# Fitting a nanobody to a bacterial PilZ domain

The target, a bacterial PilZ domain-containing protein, poses a problem of mixed chemistry. The site combines hydrophobic side chains on β-strands with a polar loop and acidic groups on a strand and a helix. A binder has to cover the nonpolar surface while leaving the nearby charges and backbone groups with water or a suitable partner.

Target sequence: MTEERRREIRPESLNLLDYLVVDKEGKQGEYSMGRTINVSEGGVLIETHLPLALGQQVMLTMGLKDELVDVMGRVVHTKTVAERHQSGIEFFHVAQYDKKAISHYVKAFHKLYPETRNQPLY

Starting nanobody (VHH): EVQLLESGGGLVQPGGSLRLSCAASGRTSSLFSMGWFRQAPGKGREFVATIRVISGVTYYGDSVKGRFTISRDNSKNTAYLQMNSLRAEDTAVYYCAAAEYYSSDRYSEESYDYWGQGTQVTVSS

Computed backbone of the complex, before any changes:
């Protein structure tokens, strides 16, 4: 990955991320896509077409285009209005290497969507 | 149960390239990740690379980052390791590994449930 590729982040790629439902034993479940509404070093608020359940474990694929990482999280907040399902997800088990990728993504996201900086995550 | 079969090892000159393959068979629909470790003579097993089966996210050991690329063909249940700019220090037996479950320590051989027999890569002029 080069320095120049990080500088070319497109807006659409920053607010789309994949998630994989993972049970407590680590077994894979549903894989789908969500839209990032807001993000912090410790969690994300995503919007999905299908609802997620409180306490559910999900693995998020997030980061800048050439710096994607898997991040495990737990659904700690849900809100559904009509067809829109929003889920607040708290990260856990974040490896040290993954922390850099998350931080880069968070900084890039808030640079492109500055209105989100001082908003509550959930 | 999953069986792993490596291929593609051999003798190559410094600066050369090799592509390793690892075909998975058996109960492969449950695999979470596939990856590669290597063991040089007189040394322990070293993490080389891993790929998440569904997401395609890849991770590399520091010694190979930028030179090696792991990929996977889902239709064939096969992982590949493209090794470029090979050095004498890359000489080792390369082992394919696969994990059935998520583990937070992707770099540890203990996180992988299935192993191949290994394929020799020798980098020598």

Residues are numbered sequentially along each chain, with no antibody numbering scheme. Nothing here has been tested at the bench: the structures and all changes in binding are computed predictions.

At the start, the binder's CDR1 places F32 against target Q28 and M59. CDR2 lies along target L68, V69 and D70, with binder R52 forming a salt bridge to D70. CDR3 reaches from the target loop at G26 to the helix bearing Y97 and D98. Each step modifies the best design so far and is compared with it.

## The target's helix and strands

Step 1 makes the substitution Y107R in CDR3, for a predicted gain in binding. The tyrosine only grazes target Y97, whereas the arginine rests against it, although binder Y59 loses touch with target V69. A flexible side chain may settle beside the target's ring more easily than tyrosine does. R107 is carried forward.

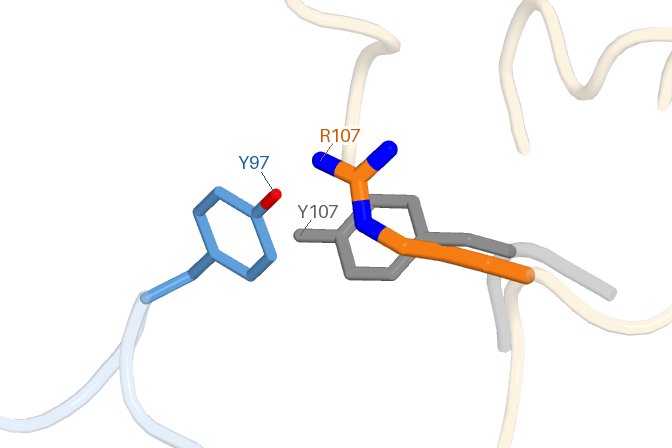
Binder Y107R beside target Y97, with the old side chain gray, the new one orange and the target blue, as in all close-ups. The close-ups each come from a single predicted structure, whose polar contacts are dashed; a bond that most other predictions lack is treated as absent in the text.

Step 2 combines V57A in CDR2 with S104A in CDR3 and is predicted to impair binding. V57 sits against target L68, V69 and D70, which alanine scarcely reaches, and A104 gives up the serine's contact with target H93. The binder also moves. Both side chains shrink, so either could be responsible, and neither substitution is kept.

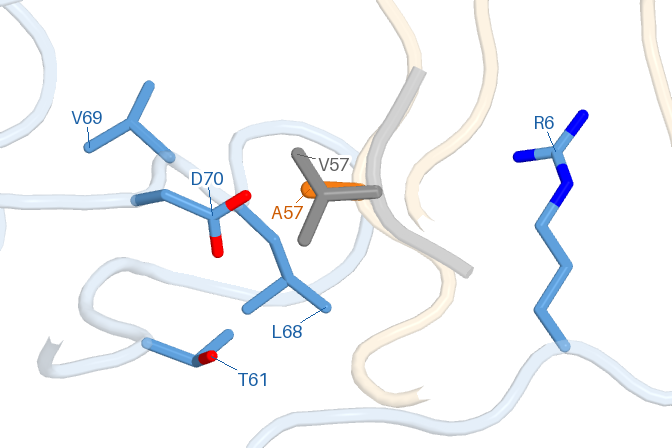
Binder V57A with target R6, T61, L68, V69 and D70.

In step 3, F32V in CDR1 brings a large predicted loss and is discarded. Valine still touches target Q28 but no longer reaches M59, and the neighboring binder L31 loses its backbone hydrogen bond to Q28. Binder Y102 picks up target L20 and V22, without making up the difference. Valine is hydrophobic but probably too short to replace the ring.

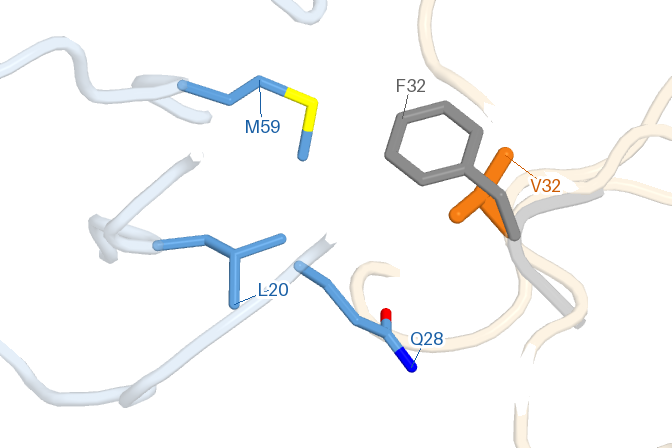
Binder F32V with target L20, Q28 and M59.

Step 4, R106T in CDR3, leaves predicted binding about the same. The salt bridge to target D98 gives way to a hydrogen bond with Y97. The binder repositions, bringing its F32 onto target L20 and V22 and its Y59 onto target Y97. The salt bridge therefore seems replaceable when other contacts compensate. With nothing gained, R106 stays.

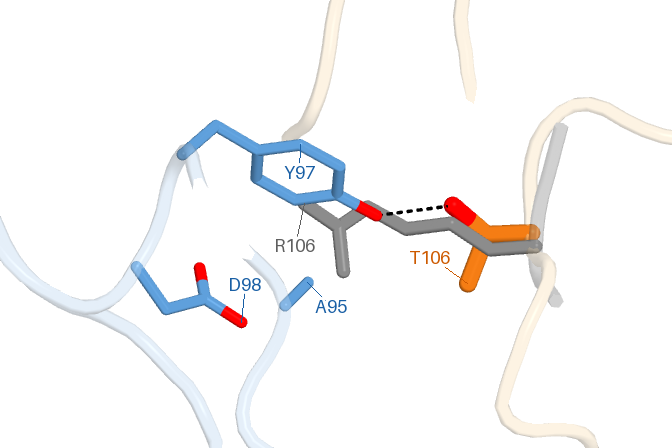
Binder R106T with target A95, Y97 and D98.

## CDR2 along the strands

V57G, in step 5, is predicted to impair binding severely. Glycine keeps none of the valine's hold on target L68, V69 and D70. The binder shifts, and its S55 and Y59 lose their hydrogen bonds to target D70. Valine probably both covers the strand and steadies its polar neighbors, which a flexible residue with no side chain cannot do. V57 is retained.

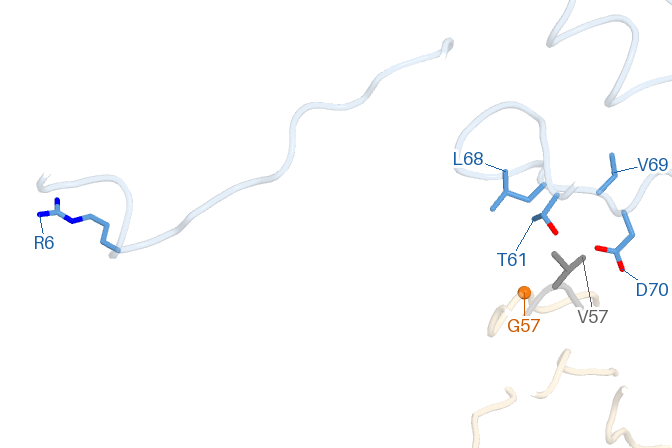
Binder V57G with target R6, T61, L68, V69 and D70.

Step 6 tries V57H, and the result is a predicted loss. Histidine makes a hydrogen bond to target D18 and touches T61 and L68, but leaves V69 and D70. Again the binder moves, and its S55 and Y59 lose their hydrogen bonds to target D70. The new polar contact apparently does not repay the disturbed fit, and valine remains.

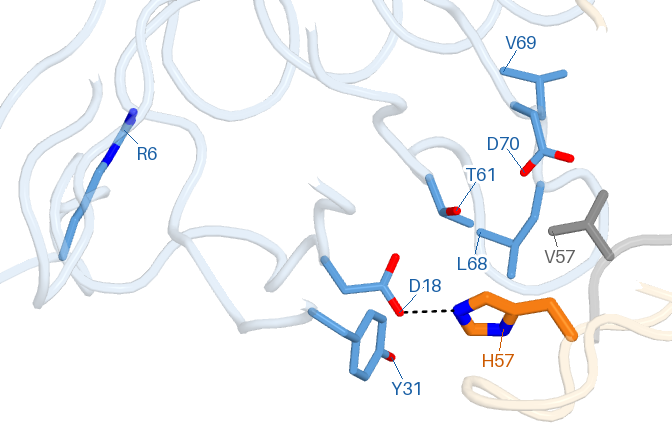
Binder V57H with target R6, D18, Y31, T61, L68, V69 and D70.

Step 7 introduces S55T, which is predicted to improve binding. Threonine keeps the serine's hydrogen bond to target D70 and adds contact with target Y31. Binder F32 also gains target L20, and binder Y59 regains target V69. The likely benefit is an extra methyl group next to an aromatic ring, at no cost to the hydroxyl. T55 joins R107 in the best design so far.

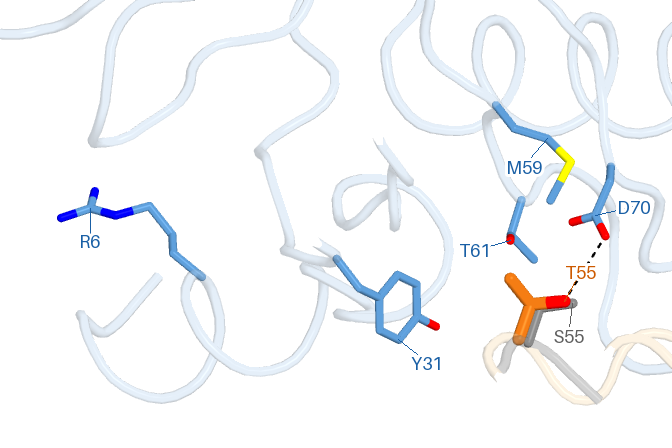
Binder S55T with target R6, Y31, M59, T61 and D70.

With I54V in step 8, predicted binding is essentially unchanged. Isoleucine touches target Q28 and Y31, while the shorter valine touches only Y31. The contact with Q28 thus seems to contribute little from this position. The design continues with I54.

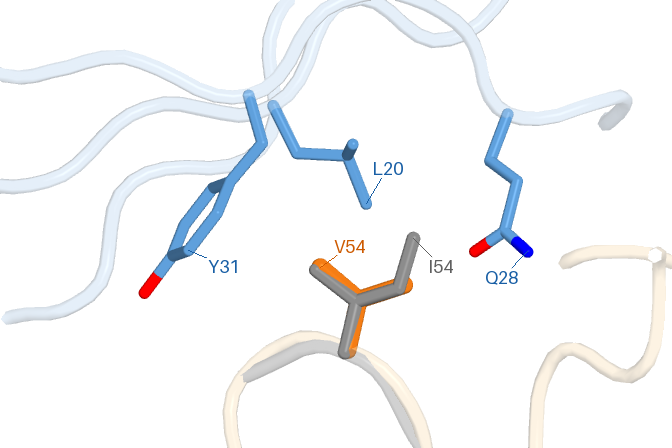
Binder I54V with target L20, Q28 and Y31.

## The hydrophobic patch and the adjoining loop

Step 9, F32T, gives a large predicted loss and is rejected. Phenylalanine now lies against target L20, Q28 and M59, but the threonine variant cannot be placed on the target with confidence, so its contacts are unknown. Threonine resembles valine in size, and the poor showing of both suggests that this patch needs a large nonpolar side chain.

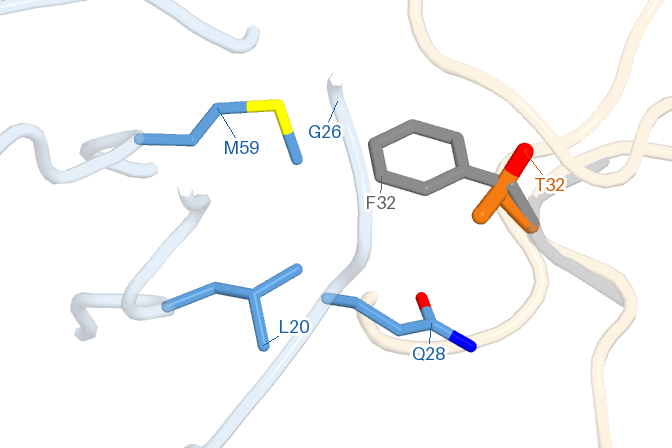
Binder F32T, overlaid on the earlier design's pose, with target L20, G26, Q28 and M59.

Y101Q in CDR3, step 10, is predicted to impair binding. The tyrosine lies over target G26 and K27, whereas glutamine only brushes E25 and G26. Next door, binder Y102 loses its backbone-to-backbone hydrogen bond with target G26, and binder V57 parts from target L68. A flat ring can lie close to glycine and may hold the two loops in register. Y101 stays.

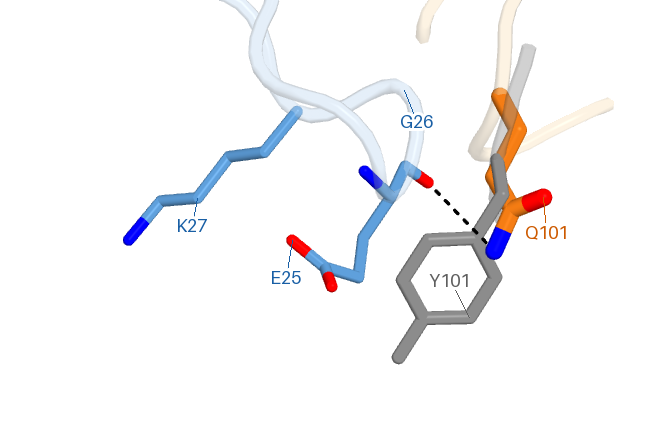
Binder Y101Q with target E25, G26 and K27.

Step 11 pairs I54P with V57L, for a predicted loss. Proline exchanges target Y31 for L20 while keeping Q28, and leucine touches the same target L68, V69 and D70 as valine. Several contacts appear elsewhere, including a hydrogen bond from binder Y102 to target D70, so the contacts do not readily explain the result. Proline may strain CDR2, but the two effects cannot be separated. Both substitutions are dropped.

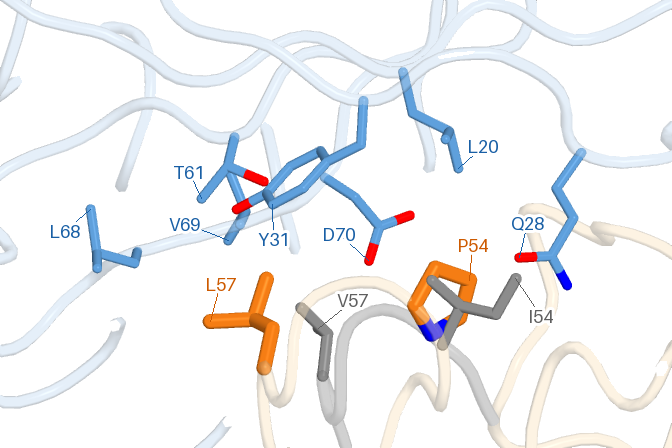
Binder I54P and V57L with target L20, Q28, Y31, T61, L68, V69 and D70.

## CDR3 beside the helix

Step 12 makes R107I, with no appreciable change in predicted binding. Isoleucine rests on target Y97 as arginine does. Elsewhere, binder F32 and Y59 gain target V22 and Y97 respectively, while binder Y102 loses target M59. Since an uncharged side chain does as well, the benefit in step 1 probably does not come from positive charge. R107 is kept.

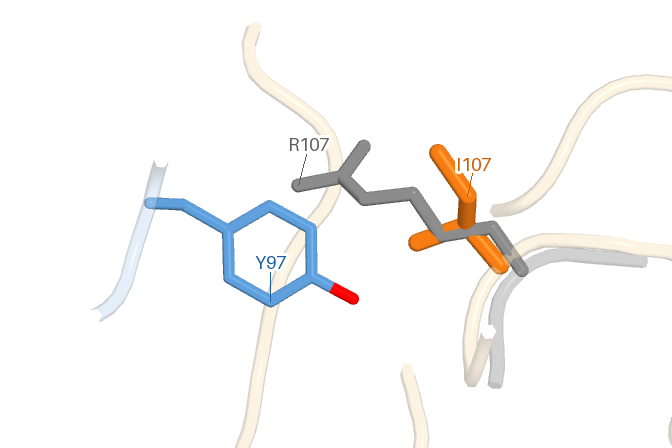
Binder R107I beside target Y97.

R107H, in step 13, is likewise neutral for predicted binding. Histidine preserves the contact with target Y97, and the other contacts hold. Three quite different side chains perform alike here, which suggests that fitting against the target's ring matters more than any particular functional group. Arginine again stays.

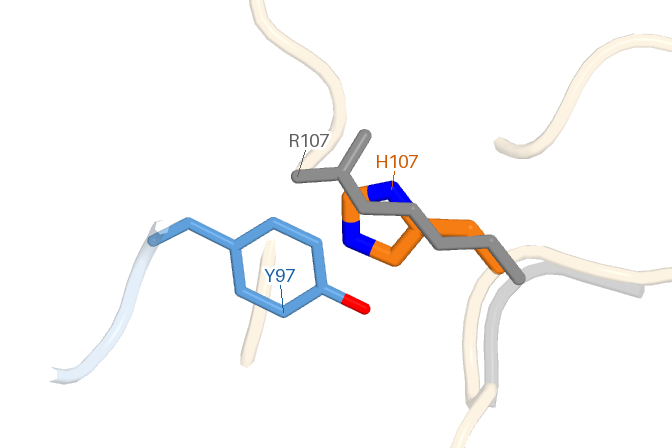
Binder R107H beside target Y97.

## Where the binder's loops meet the strands

Step 14 combines F32I and I54G and is predicted to impair binding greatly. F32 covers target L20, Q28 and M59, and I54 covers target Q28 and Y31, but the double variant yields no reliable binding geometry. The result agrees with the other replacements of F32, although glycine at 54 could also be responsible. Neither is adopted.

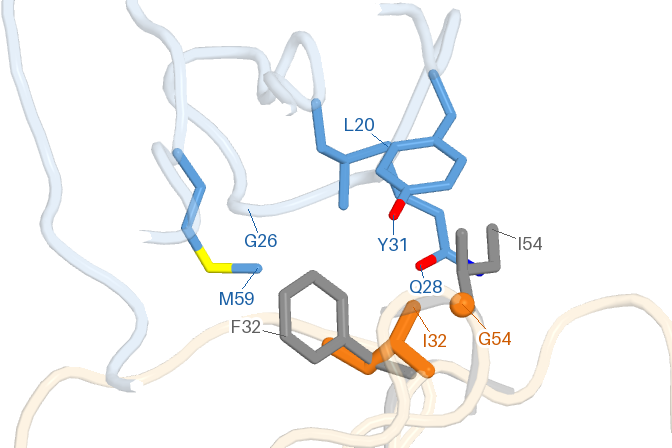
Binder F32I and I54G, overlaid on the earlier design's pose, with target L20, G26, Q28, Y31 and M59.

Step 15 makes I54V together with Y102I, giving a predicted gain. V54 again touches only target Y31. Y102 lies against target G26, M59 and M72, while isoleucine settles among L20, V22, K27, Q28, M59 and M72 and keeps the backbone hydrogen bond to G26. The binder shifts, so that its E100 forms a salt bridge with target K27, its V57 leaves target V69 and D70, and its F32 leaves target Q28.

Because I54V alone is neutral in the same design, Y102I is the likely source of the gain. A branched aliphatic side chain seems to fit this hydrophobic patch better than a flat ring with a hydroxyl. Both substitutions are carried forward.

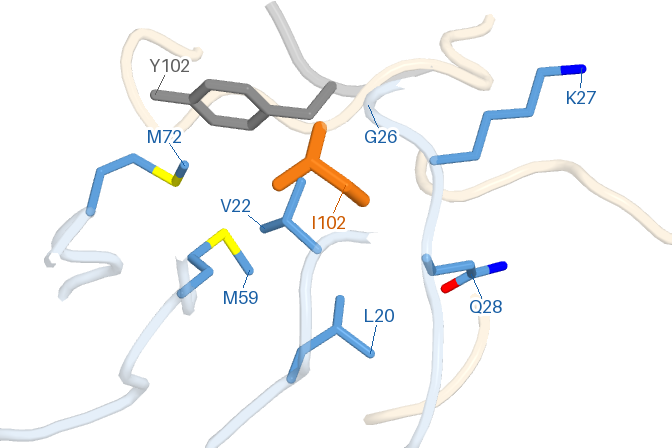
Binder Y102I with target L20, V22, G26, K27, Q28, M59 and M72.

## CDR3 from the helix to the hydrophobic patch

In step 16, R107Y restores the starting residue and is predicted to impair binding. In the current pose, R107 both touches target Y97 and forms a backbone hydrogen bond with it. Tyrosine keeps the contact but loses the bond, and binder S104 parts from target V71. As in step 1, tyrosine appears to fit less well, perhaps because its bulk displaces the loop. R107 remains.

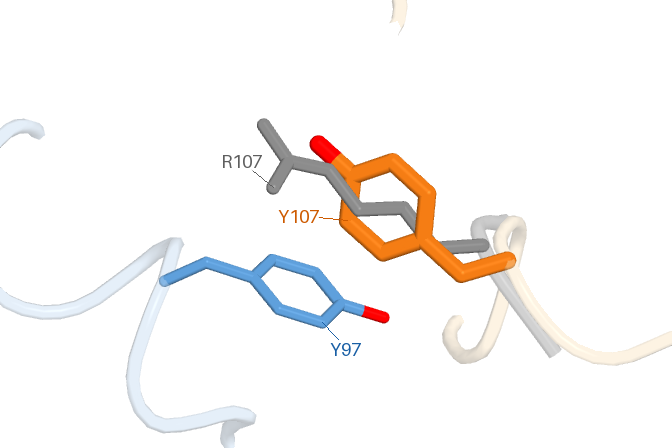
Binder R107Y beside target Y97.

Step 17 couples V54L with I102G, and a large predicted loss follows. Leucine touches target Y31 just as valine does. Glycine keeps the backbone hydrogen bond to target G26 but gives up all of the isoleucine's side-chain contacts. The binder moves, and its E100 loses the salt bridge to target K27. The vacated patch is the likelier cause, though V54L is not tested alone. Both are discarded.

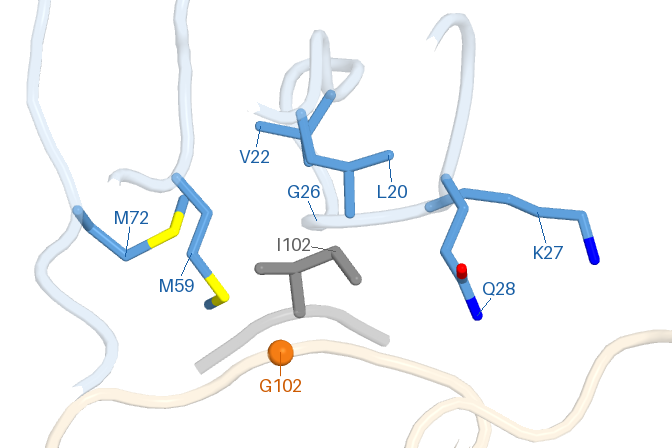
Binder I102G with target L20, V22, G26, K27, Q28, M59 and M72.

Step 18, R106Y, is predicted to impair binding. R106 now touches target Y97, makes a backbone hydrogen bond to it and forms the salt bridge with D98, while tyrosine only skims D98. Binder D105 and R107 also lose their hydrogen bonds to target Y97. Threonine, tolerated in an earlier design, makes a hydrogen bond to that residue, so the trouble may be the wider loss of hold on the helix more than the missing charge. R106 is retained.

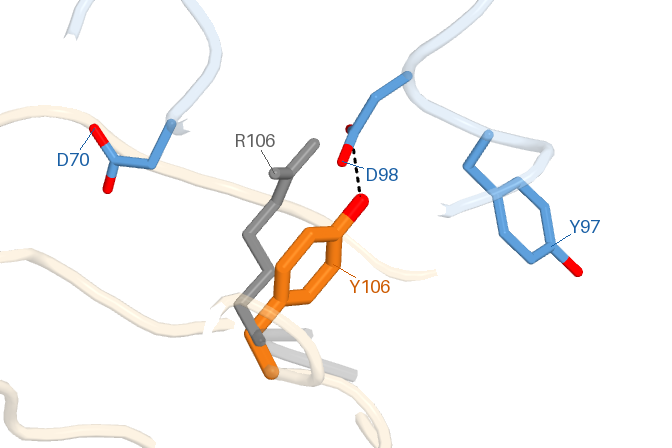
Binder R106Y with target D70, Y97 and D98.

## What this target wants from a binder

The best design overall comes from step 15 and carries I54V, S55T, Y102I and Y107R. It shows a large predicted gain in binding over the start, and its interface is modelled with confidence.

Final sequence: EVQLLESGGGLVQPGGSLRLSCAASGRTSSLFSMGWFRQAPGKGREFVATIRVVTGVTYYGDSVKGRFTISRDNSKNTAYLQMNSLRAEDTAVYYCAAAEYISSDRRSEESYDYWGQGTQVTVSS

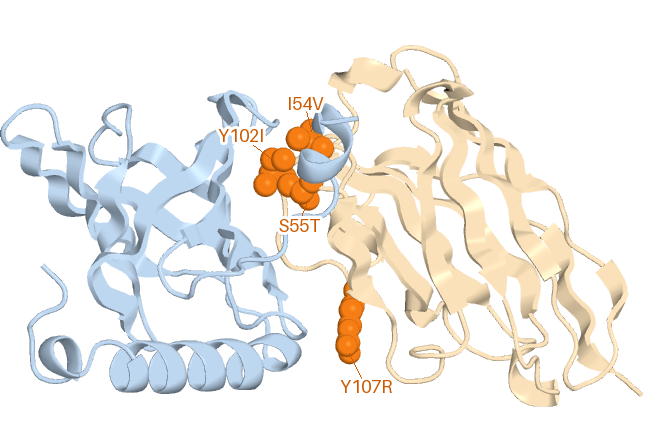
The whole final complex, with the target pale blue, the binder pale orange and the side chains that differ from the start as orange spheres.

The predictions favor close nonpolar coverage of target L20, V22, M59 and M72, supplied by phenylalanine at binder position 32 and isoleucine at 102. Beside them, binder Y101 covers the target loop and seems to support the backbone hydrogen bond between binder position 102 and target G26.

In CDR2, they favor compact, branched side chains: valine at 57 against target L68, and threonine at 55 with valine or isoleucine at 54 against target Y31. Binder R52 and Y59 provide polar partners for target D70, and binder E100 for target K27, though none of these is varied.

At the helix, the predictions favor a CDR3 that stays close to target Y97. Arginine serves at both 106 and 107, but in earlier designs threonine does as well at 106, and isoleucine or histidine at 107, so charge appears secondary.

The choices to avoid, on these predictions, are small side chains at 32, glycine or histidine at 57, glutamine at 101, tyrosine at 106 or 107, and probably glycine at 102.